A nanobody against an actinomycete AMP-binding enzyme

An arginine at the end of a helix offers a long, positively charged side chain at one edge of this site. The target is an AMP-binding enzyme from Actinomycetes, possibly just one domain of it, and the binder is a nanobody of 120 residues. Nothing here is measured: every structure and every effect on binding is a model's prediction.

The target sequence is: MIIRGGENIYPKEIEDVLVGDPAVLEAAVIGVPDETWGEVVVAYVQPRPGRTVDPTALRELCAHSLTGFKRPTAFFVVEALAKNAVGKIDKVSLRAAHAELSARS

The starting nanobody, numbered sequentially rather than by an antibody scheme, is: QVQLQESGGGLVQPGGSLRLSCTASESLSLIILIGWYRQISGKERELVARISTAGSRTDYSDSVKGRFTITRDNTKNTVYLQMNSLKRGDTAVYYCNAAYIAYNRPTDIWGQGTQVTVSS

Computed backbone of the complex, before any changes:
Amino acid sequence: MIIRGGENIYPKEIEDVLVGDPAVLEAAVIGVPDETWGEVVVAYVQPRPGRTVDPTALRELCAHSLTGFKRPTAFFVVEALAKNAVGKIDKVSLRAAHAELSARS
Amino acid sequence: QVQLQESGGGLVQPGGSLRLSCTASESLSLIILIGWYRQISGKERELVARISTAGSRTDYSDSVKGRFTITRDNTKNTVYLQMNSLKRGDTAVYYCNAAYIAYNRPTDIWGQGTQVTVSS
């Protein structure tokens, strides 16, 4: 669960919208720290093999399907999303990696 | 792998201006942080300016605030460093850096560097 400006946001709802794009293989939605909102929503998207994902198309898809505060502020296209030992996307390592980069000064 | 190509360095007099360019071989949508570091001879590489792709955050070192401006052009996969009011102390090799996530791990890529020399 992500909390943005006191509002509850559930990553699965957003991930289900994103995988509706035929170029998307998998999506991982995480909350990241934000000075104004507490957290903001970002999306990591892995394209299907041989396909290209257009972040503008993803933004439009989210605008049609989700209330404004639930929409990701950024869409990052990645070659692969690492899995944990049970075969699910490892959001713990993904969030840790994002936090490490975001904390740089 | 992302590759970075810098350009725009050179020789300039104190008080002058230069604009550095850094072009990524891949879309900036892969990149979480992109910016410029510099290495002054005999010193460690230090941050100059950096832009985040999420939250629109821009960071500047105290030594360049008010004089340098970083901007980005997503359509050209390029970031720019406008350097105004240059001082002799700004003489350094300037490196572009991109930080992104590969396989859920932080990854850094560096350009080859471009020399900026401020001398009368």

That arginine is the target's R104, which forms a salt bridge with the binder's D108. The binder's CDR3 lies along the same helix, over the target's S93 to L101, and reaches a loop around A80. CDR1 rests against the target's strand at F76 and V77. Each mutant is compared with the parent sequence, the best design so far.

What happens when CDR1 takes S29G and L30Y? Predicted affinity is about the same. Serine 29 only grazes the target's strand, so glycine has little to lose, and the tyrosine rests on the target's V77 as the leucine does. The parent sequence stays.

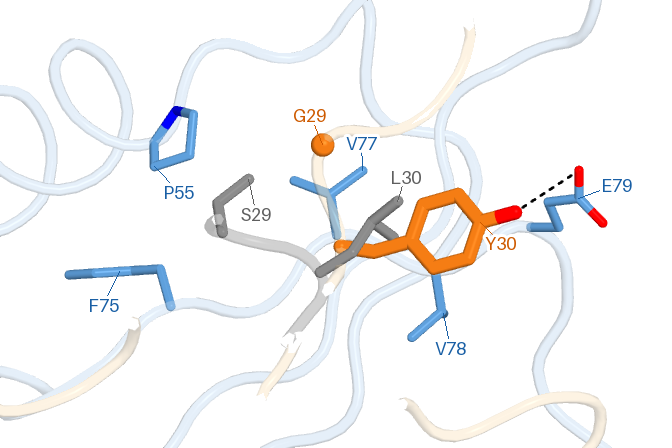
S29G and L30Y near the target's P55, F75 and V77 to E79, with old side chains gray, new ones orange and target residues blue. Here and below, any dashes link polar atoms that lie close in one sampled model; the text goes by what most predictions agree on, which may be fewer bonds.

How do two glutamates, L30E and D108E, fare? Predicted affinity decreases, and neither is kept. The binder's E108 preserves the salt bridge to the target's R104, but its L33, R50 and R57 lose contacts with that arginine. E30 also puts a charge against the target's hydrophobic V77. Either cost might outweigh the new CDR3 contacts with the target's V78 and A80.

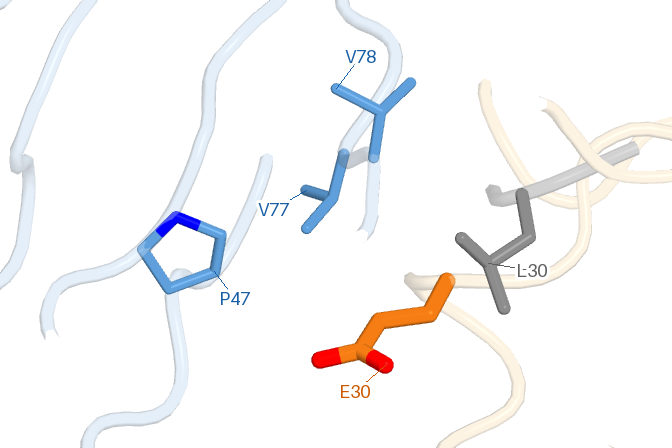
L30E beside the target's P47, V77 and V78.

What about L30Y with L33I, both in CDR1? The model rates this mutant level with the parent sequence, which is retained. Isoleucine 33 gives up the leucine's packing on the target's L101 and R104. Meanwhile the tyrosine extends to the target's V78, and the binder's S29 makes a backbone hydrogen bond with V77, so gains and losses may cancel.

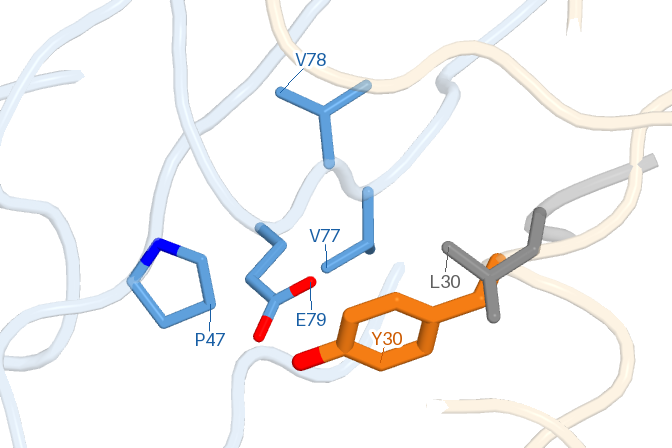
L30Y beside the target's P47 and V77 to E79.

Now take I31V in CDR1 and N104F in CDR3: what follows? The pair is predicted to impair binding and is dropped. Position 31 only brushes the target's F76 either way. The binder's N104, however, hydrogen bonds to the target's S93 and the backbone of A82 and D90, while packing on A82, S93 and L94. Phenylalanine has no amide to make those bonds and touches only A82, making it the likelier cause.

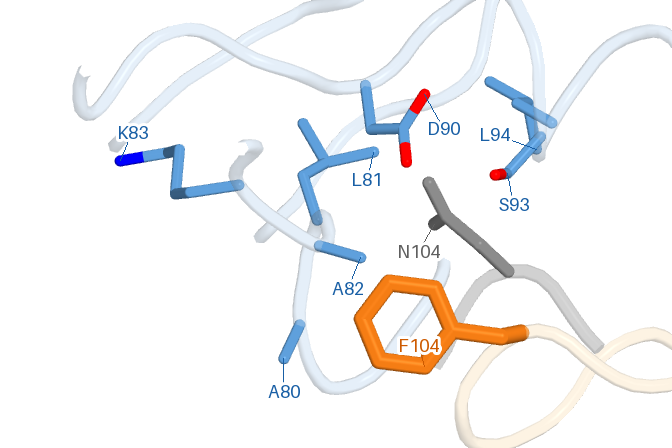
N104F among the target's A80 to K83, D90, S93 and L94.

How does L30Y combine with Y103R in CDR3? Predicted affinity hardly moves, so the parent sequence stands. Tyrosine 30 spreads across the target's V77, V78 and E79, while the flexible arginine largely loses the packing that the binder's Y103 makes on the target's A80. Again, one may offset the other.

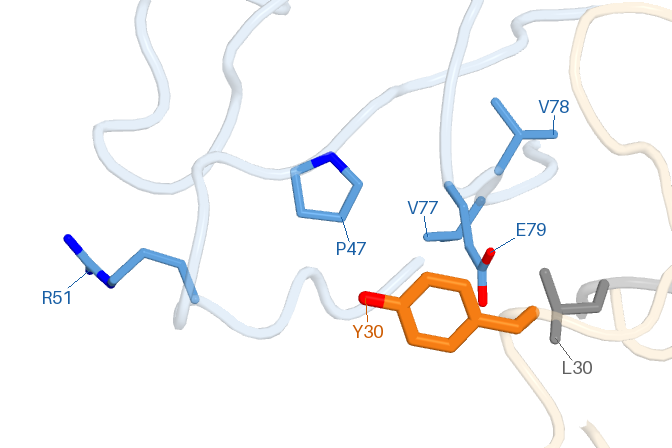
L30Y with the target's P47, R51 and V77 to E79.

What do two aromatic rings in CDR1, I31F and L33Y, do? The modelled interface is essentially as good as before, and neither is adopted. Phenylalanine 31 still only skims the target's F76, and tyrosine 33 covers the same target residues as leucine, L101 and R104. The extra bulk finds no new partner.

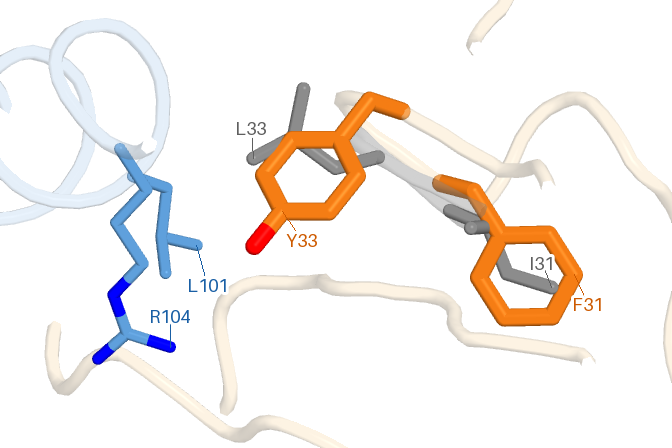
I31F and L33Y, shown with the target's L101 and R104.

Next come Y100N and I101H in CDR3; how does the model respond? This mutant is far less likely to bind, by the model, which cannot place it reliably, and it is discarded. The binder's Y100 has little contact, but its I101 sits among the target's Y44, L94, A97 and H98. A polar imidazole plausibly suits that largely hydrophobic patch poorly, though the tyrosine may also support the loop's shape.

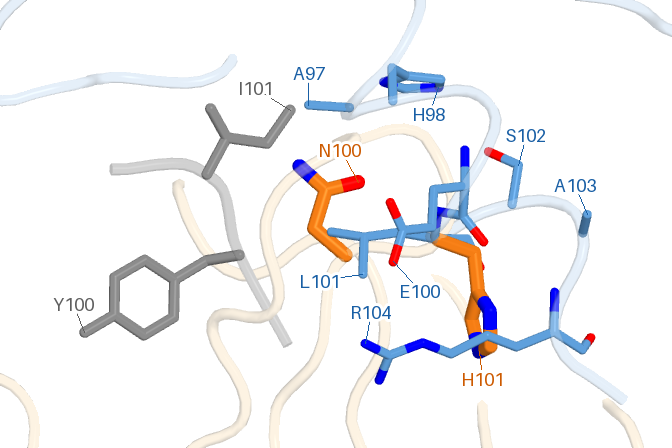
Y100N and I101H laid onto the parent's pose, near the target's A97, H98 and E100 to R104.

What of A99F and A102N, in the same loop? Predicted affinity increases greatly, and this mutant becomes the parent sequence. Alanine 99 touches only the target's L101, whereas phenylalanine also reaches R104, whose long side chain can lie against a ring. Alanine 102 has no steady contact, whereas asparagine hydrogen bonds to the target's E79 and the backbone of A80. The binder's Y103 adds a backbone bond to A80 too, although its I101 leaves the target's L94. Both changes look useful, but their shares cannot be separated.

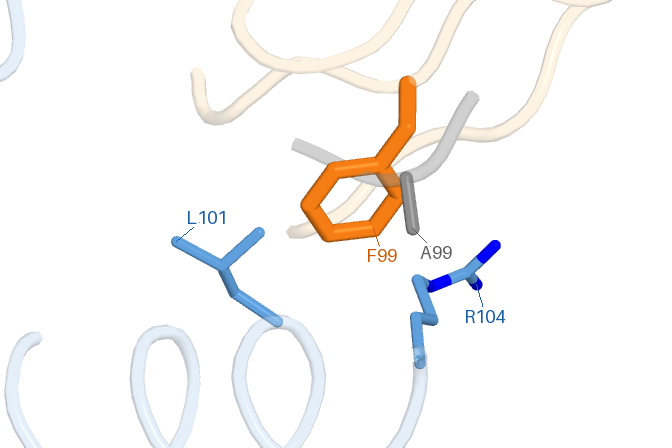
A99F beside the target's L101 and R104.

Where do I101R and N102V take this new parent sequence? Predicted affinity falls sharply, with no dependable pose, so both are rejected. Arginine brings a charge to where isoleucine packs on the target's Y44 and A97, and valine cannot make the side-chain hydrogen bonds to E79 and A80. Either could be responsible.

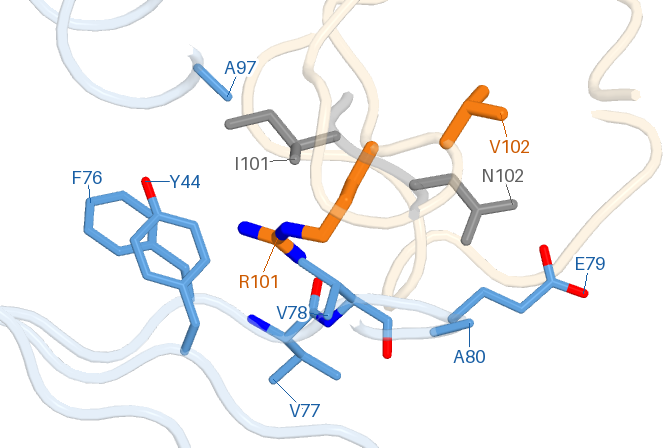
I101R and N102V laid onto the parent's pose, near the target's Y44, F76 to A80 and A97.

And I101V together with N104P? These are predicted to impair binding severely; the model settles on no pose, and the parent sequence remains. Valine offers the target's Y44 and A97 one carbon fewer. Proline removes the amide that bonds to the target's A82, D90 and S93, and constrains the backbone, which seems the greater disturbance.

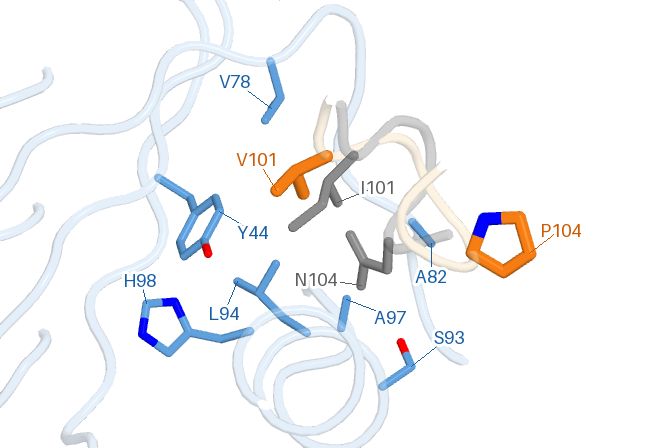
I101V and N104P laid onto the parent's pose, among the target's Y44, V78, A82, S93, L94, A97 and H98.

What happens with Y103I and P106S, further along CDR3? Predicted affinity is much lower, the pose is uncertain, and neither goes forward. In the parent sequence, Y103 lies on the target's A80 and A82, and P106 on A97 and E100. A branched isoleucine may fit the target's loop badly, and serine lacks proline's rigidity and nonpolar surface.

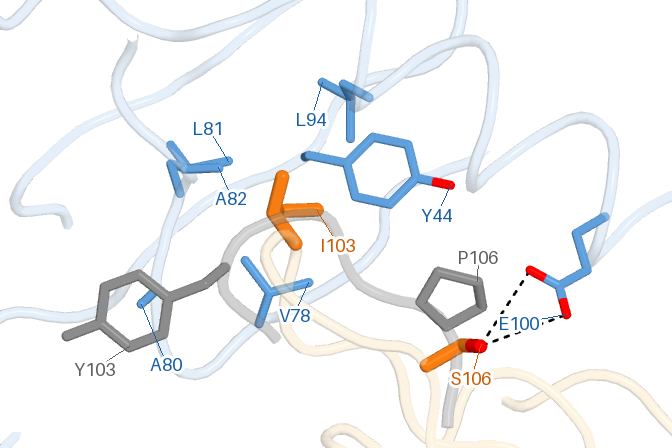
Y103I and P106S with the target's Y44, V78, A80 to A82, L94 and E100.

How about L30Y paired with P106L? The modelled interface deteriorates markedly, and the mutant is set aside. Tyrosine keeps the target's V78 and E79 but loses V77, while leucine 106 shifts from A97 toward L101. The binder's L33 also leaves the target's R104. Since L30Y appears in earlier neutral mutants, losing the proline is the stronger suspect.

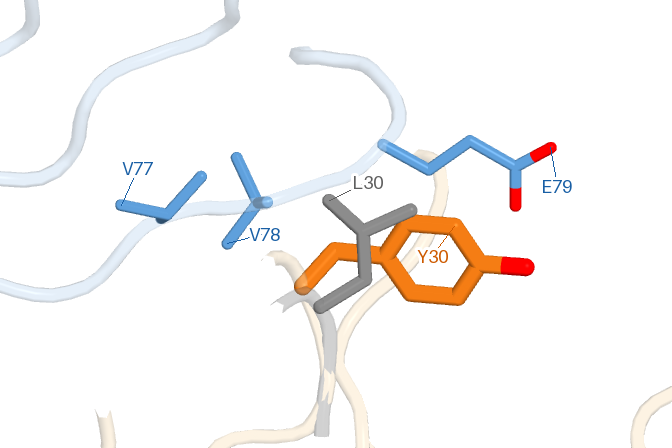
L30Y beside the target's V77, V78 and E79.

What if those positions take L30I and P106A instead? By the model, this mutant is much less likely to bind, and it is not kept. Isoleucine 30 comes off the target's V77 and V78 and only grazes E79 and A80. Alanine 106 holds the target's A97 but loses E100. Both sites give up packing, and CDR3 may also miss proline's stiffness.

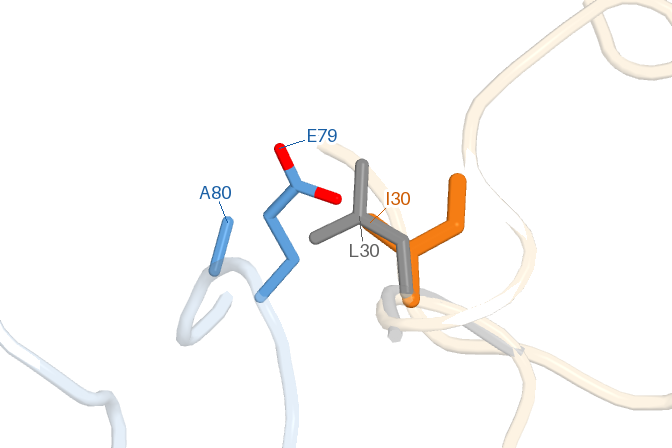
L30I near the target's E79 and A80, with the old binder laid onto the new pose.

What is the effect of A54T in CDR2 with F99L in CDR3? Predicted affinity decreases steeply, leaving the parent sequence in place. Threonine loses alanine's packing on the target's F76. Leucine still touches the target's L101 and R104, but the binder's L33 loses both, and its N102 loses the bond to the target's A80. Either change may have shifted how the nanobody sits.

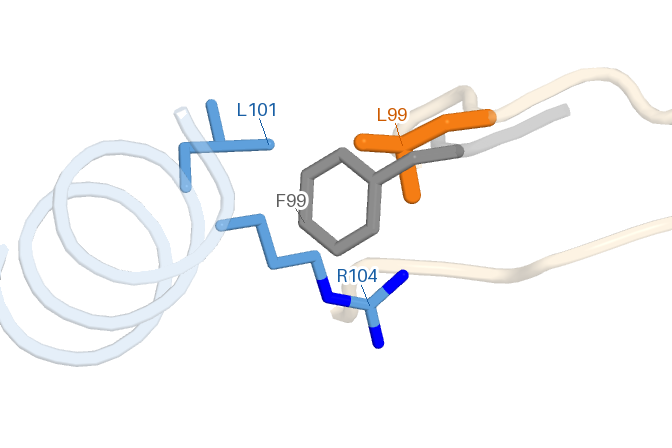
F99L beside the target's L101 and R104.

How do F99Y and N104H fare in CDR3? The mutant is far less likely to bind in the model, has no trustworthy pose, and is dropped. Tyrosine adds a hydroxyl to the ring lying on the target's L101 and R104. Histidine can hydrogen bond, but its larger ring probably cannot match asparagine's geometry among the target's A82, D90 and S93. Neither change is tested alone.

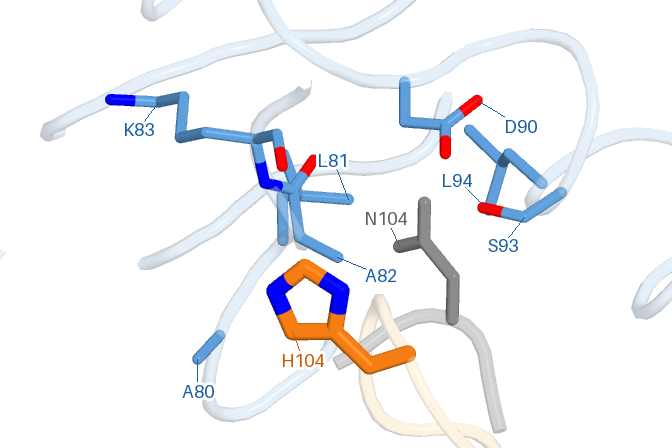
N104H laid onto the parent's pose, among the target's A80 to K83, D90, S93 and L94.

What does L30Y do alongside I32Q in CDR1? The pair is predicted to improve binding, and the mutant becomes the parent sequence. Tyrosine adds the target's P47 to the leucine's contacts with V77, V78 and E79. Glutamine keeps isoleucine's packing on the target's F76 and L101 and adds a hydrogen bond to the backbone of V77. An exposed strand edge suits such an amide, so glutamine may supply the gain, though the two could cooperate.

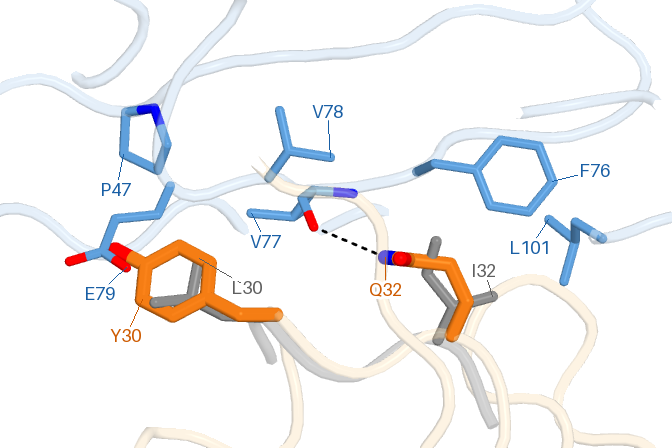
L30Y and I32Q with the target's P47, F76 to E79 and L101.

What follows from Y30N in CDR1 and D108G in CDR3? Predicted affinity is far lower, with no reliable pose, and both are rejected. Asparagine is probably too small to cover the target's P47 and V77 to E79, and glycine cannot form the salt bridge to R104. Either loss, or both, could explain it.

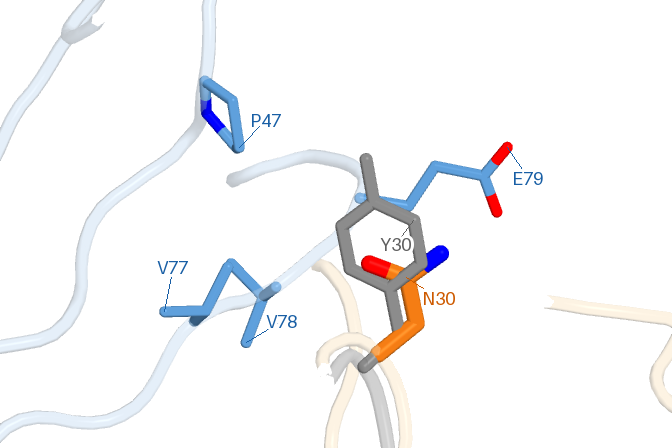
Y30N laid onto the parent's pose, beside the target's P47 and V77 to E79.

The best design therefore carries L30Y, I32Q, A99F and A102N. Its modelled interface is confident, and its predicted affinity is far higher than at the start.

Its sequence is: QVQLQESGGGLVQPGGSLRLSCTASESLSYIQLIGWYRQISGKERELVARISTAGSRTDYSDSVKGRFTITRDNTKNTVYLQMNSLKRGDTAVYYCNAFYINYNRPTDIWGQGTQVTVSS

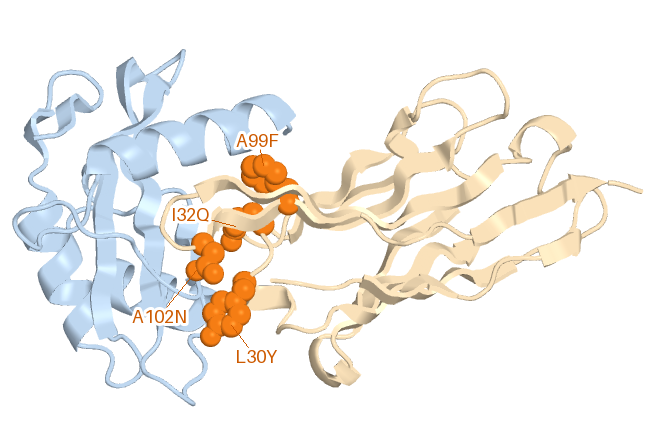
The whole final complex, with the target pale blue, the binder pale orange and the side chains at L30Y, I32Q, A99F and A102N as orange spheres.

So what does this target want? Because every mutant pairs two changes, each preference is an inference. In the binder's CDR3, the predictions favor phenylalanine at 99 against the target's L101 and R104, isoleucine at 101 against Y44 and A97, and proline at 106 against A97 and E100. They favor asparagines at binder positions 102 and 104, bonding to the target's backbone at A80, A82 and D90 and to S93, with tyrosine between them. Aspartate at binder position 108 answers the charge of the target's R104.

In CDR1, the predictions favor a large, mostly nonpolar side chain at 30 over the target's strand, and glutamine at 32, which both packs and hydrogen bonds. Binder positions 29, 31 and 33 appear more forgiving. The predictions argue against a charged or small polar residue at 30, a polar or charged one at 101, anything bulkier than alanine at 54, and replacing the binder's N104, P106 or D108.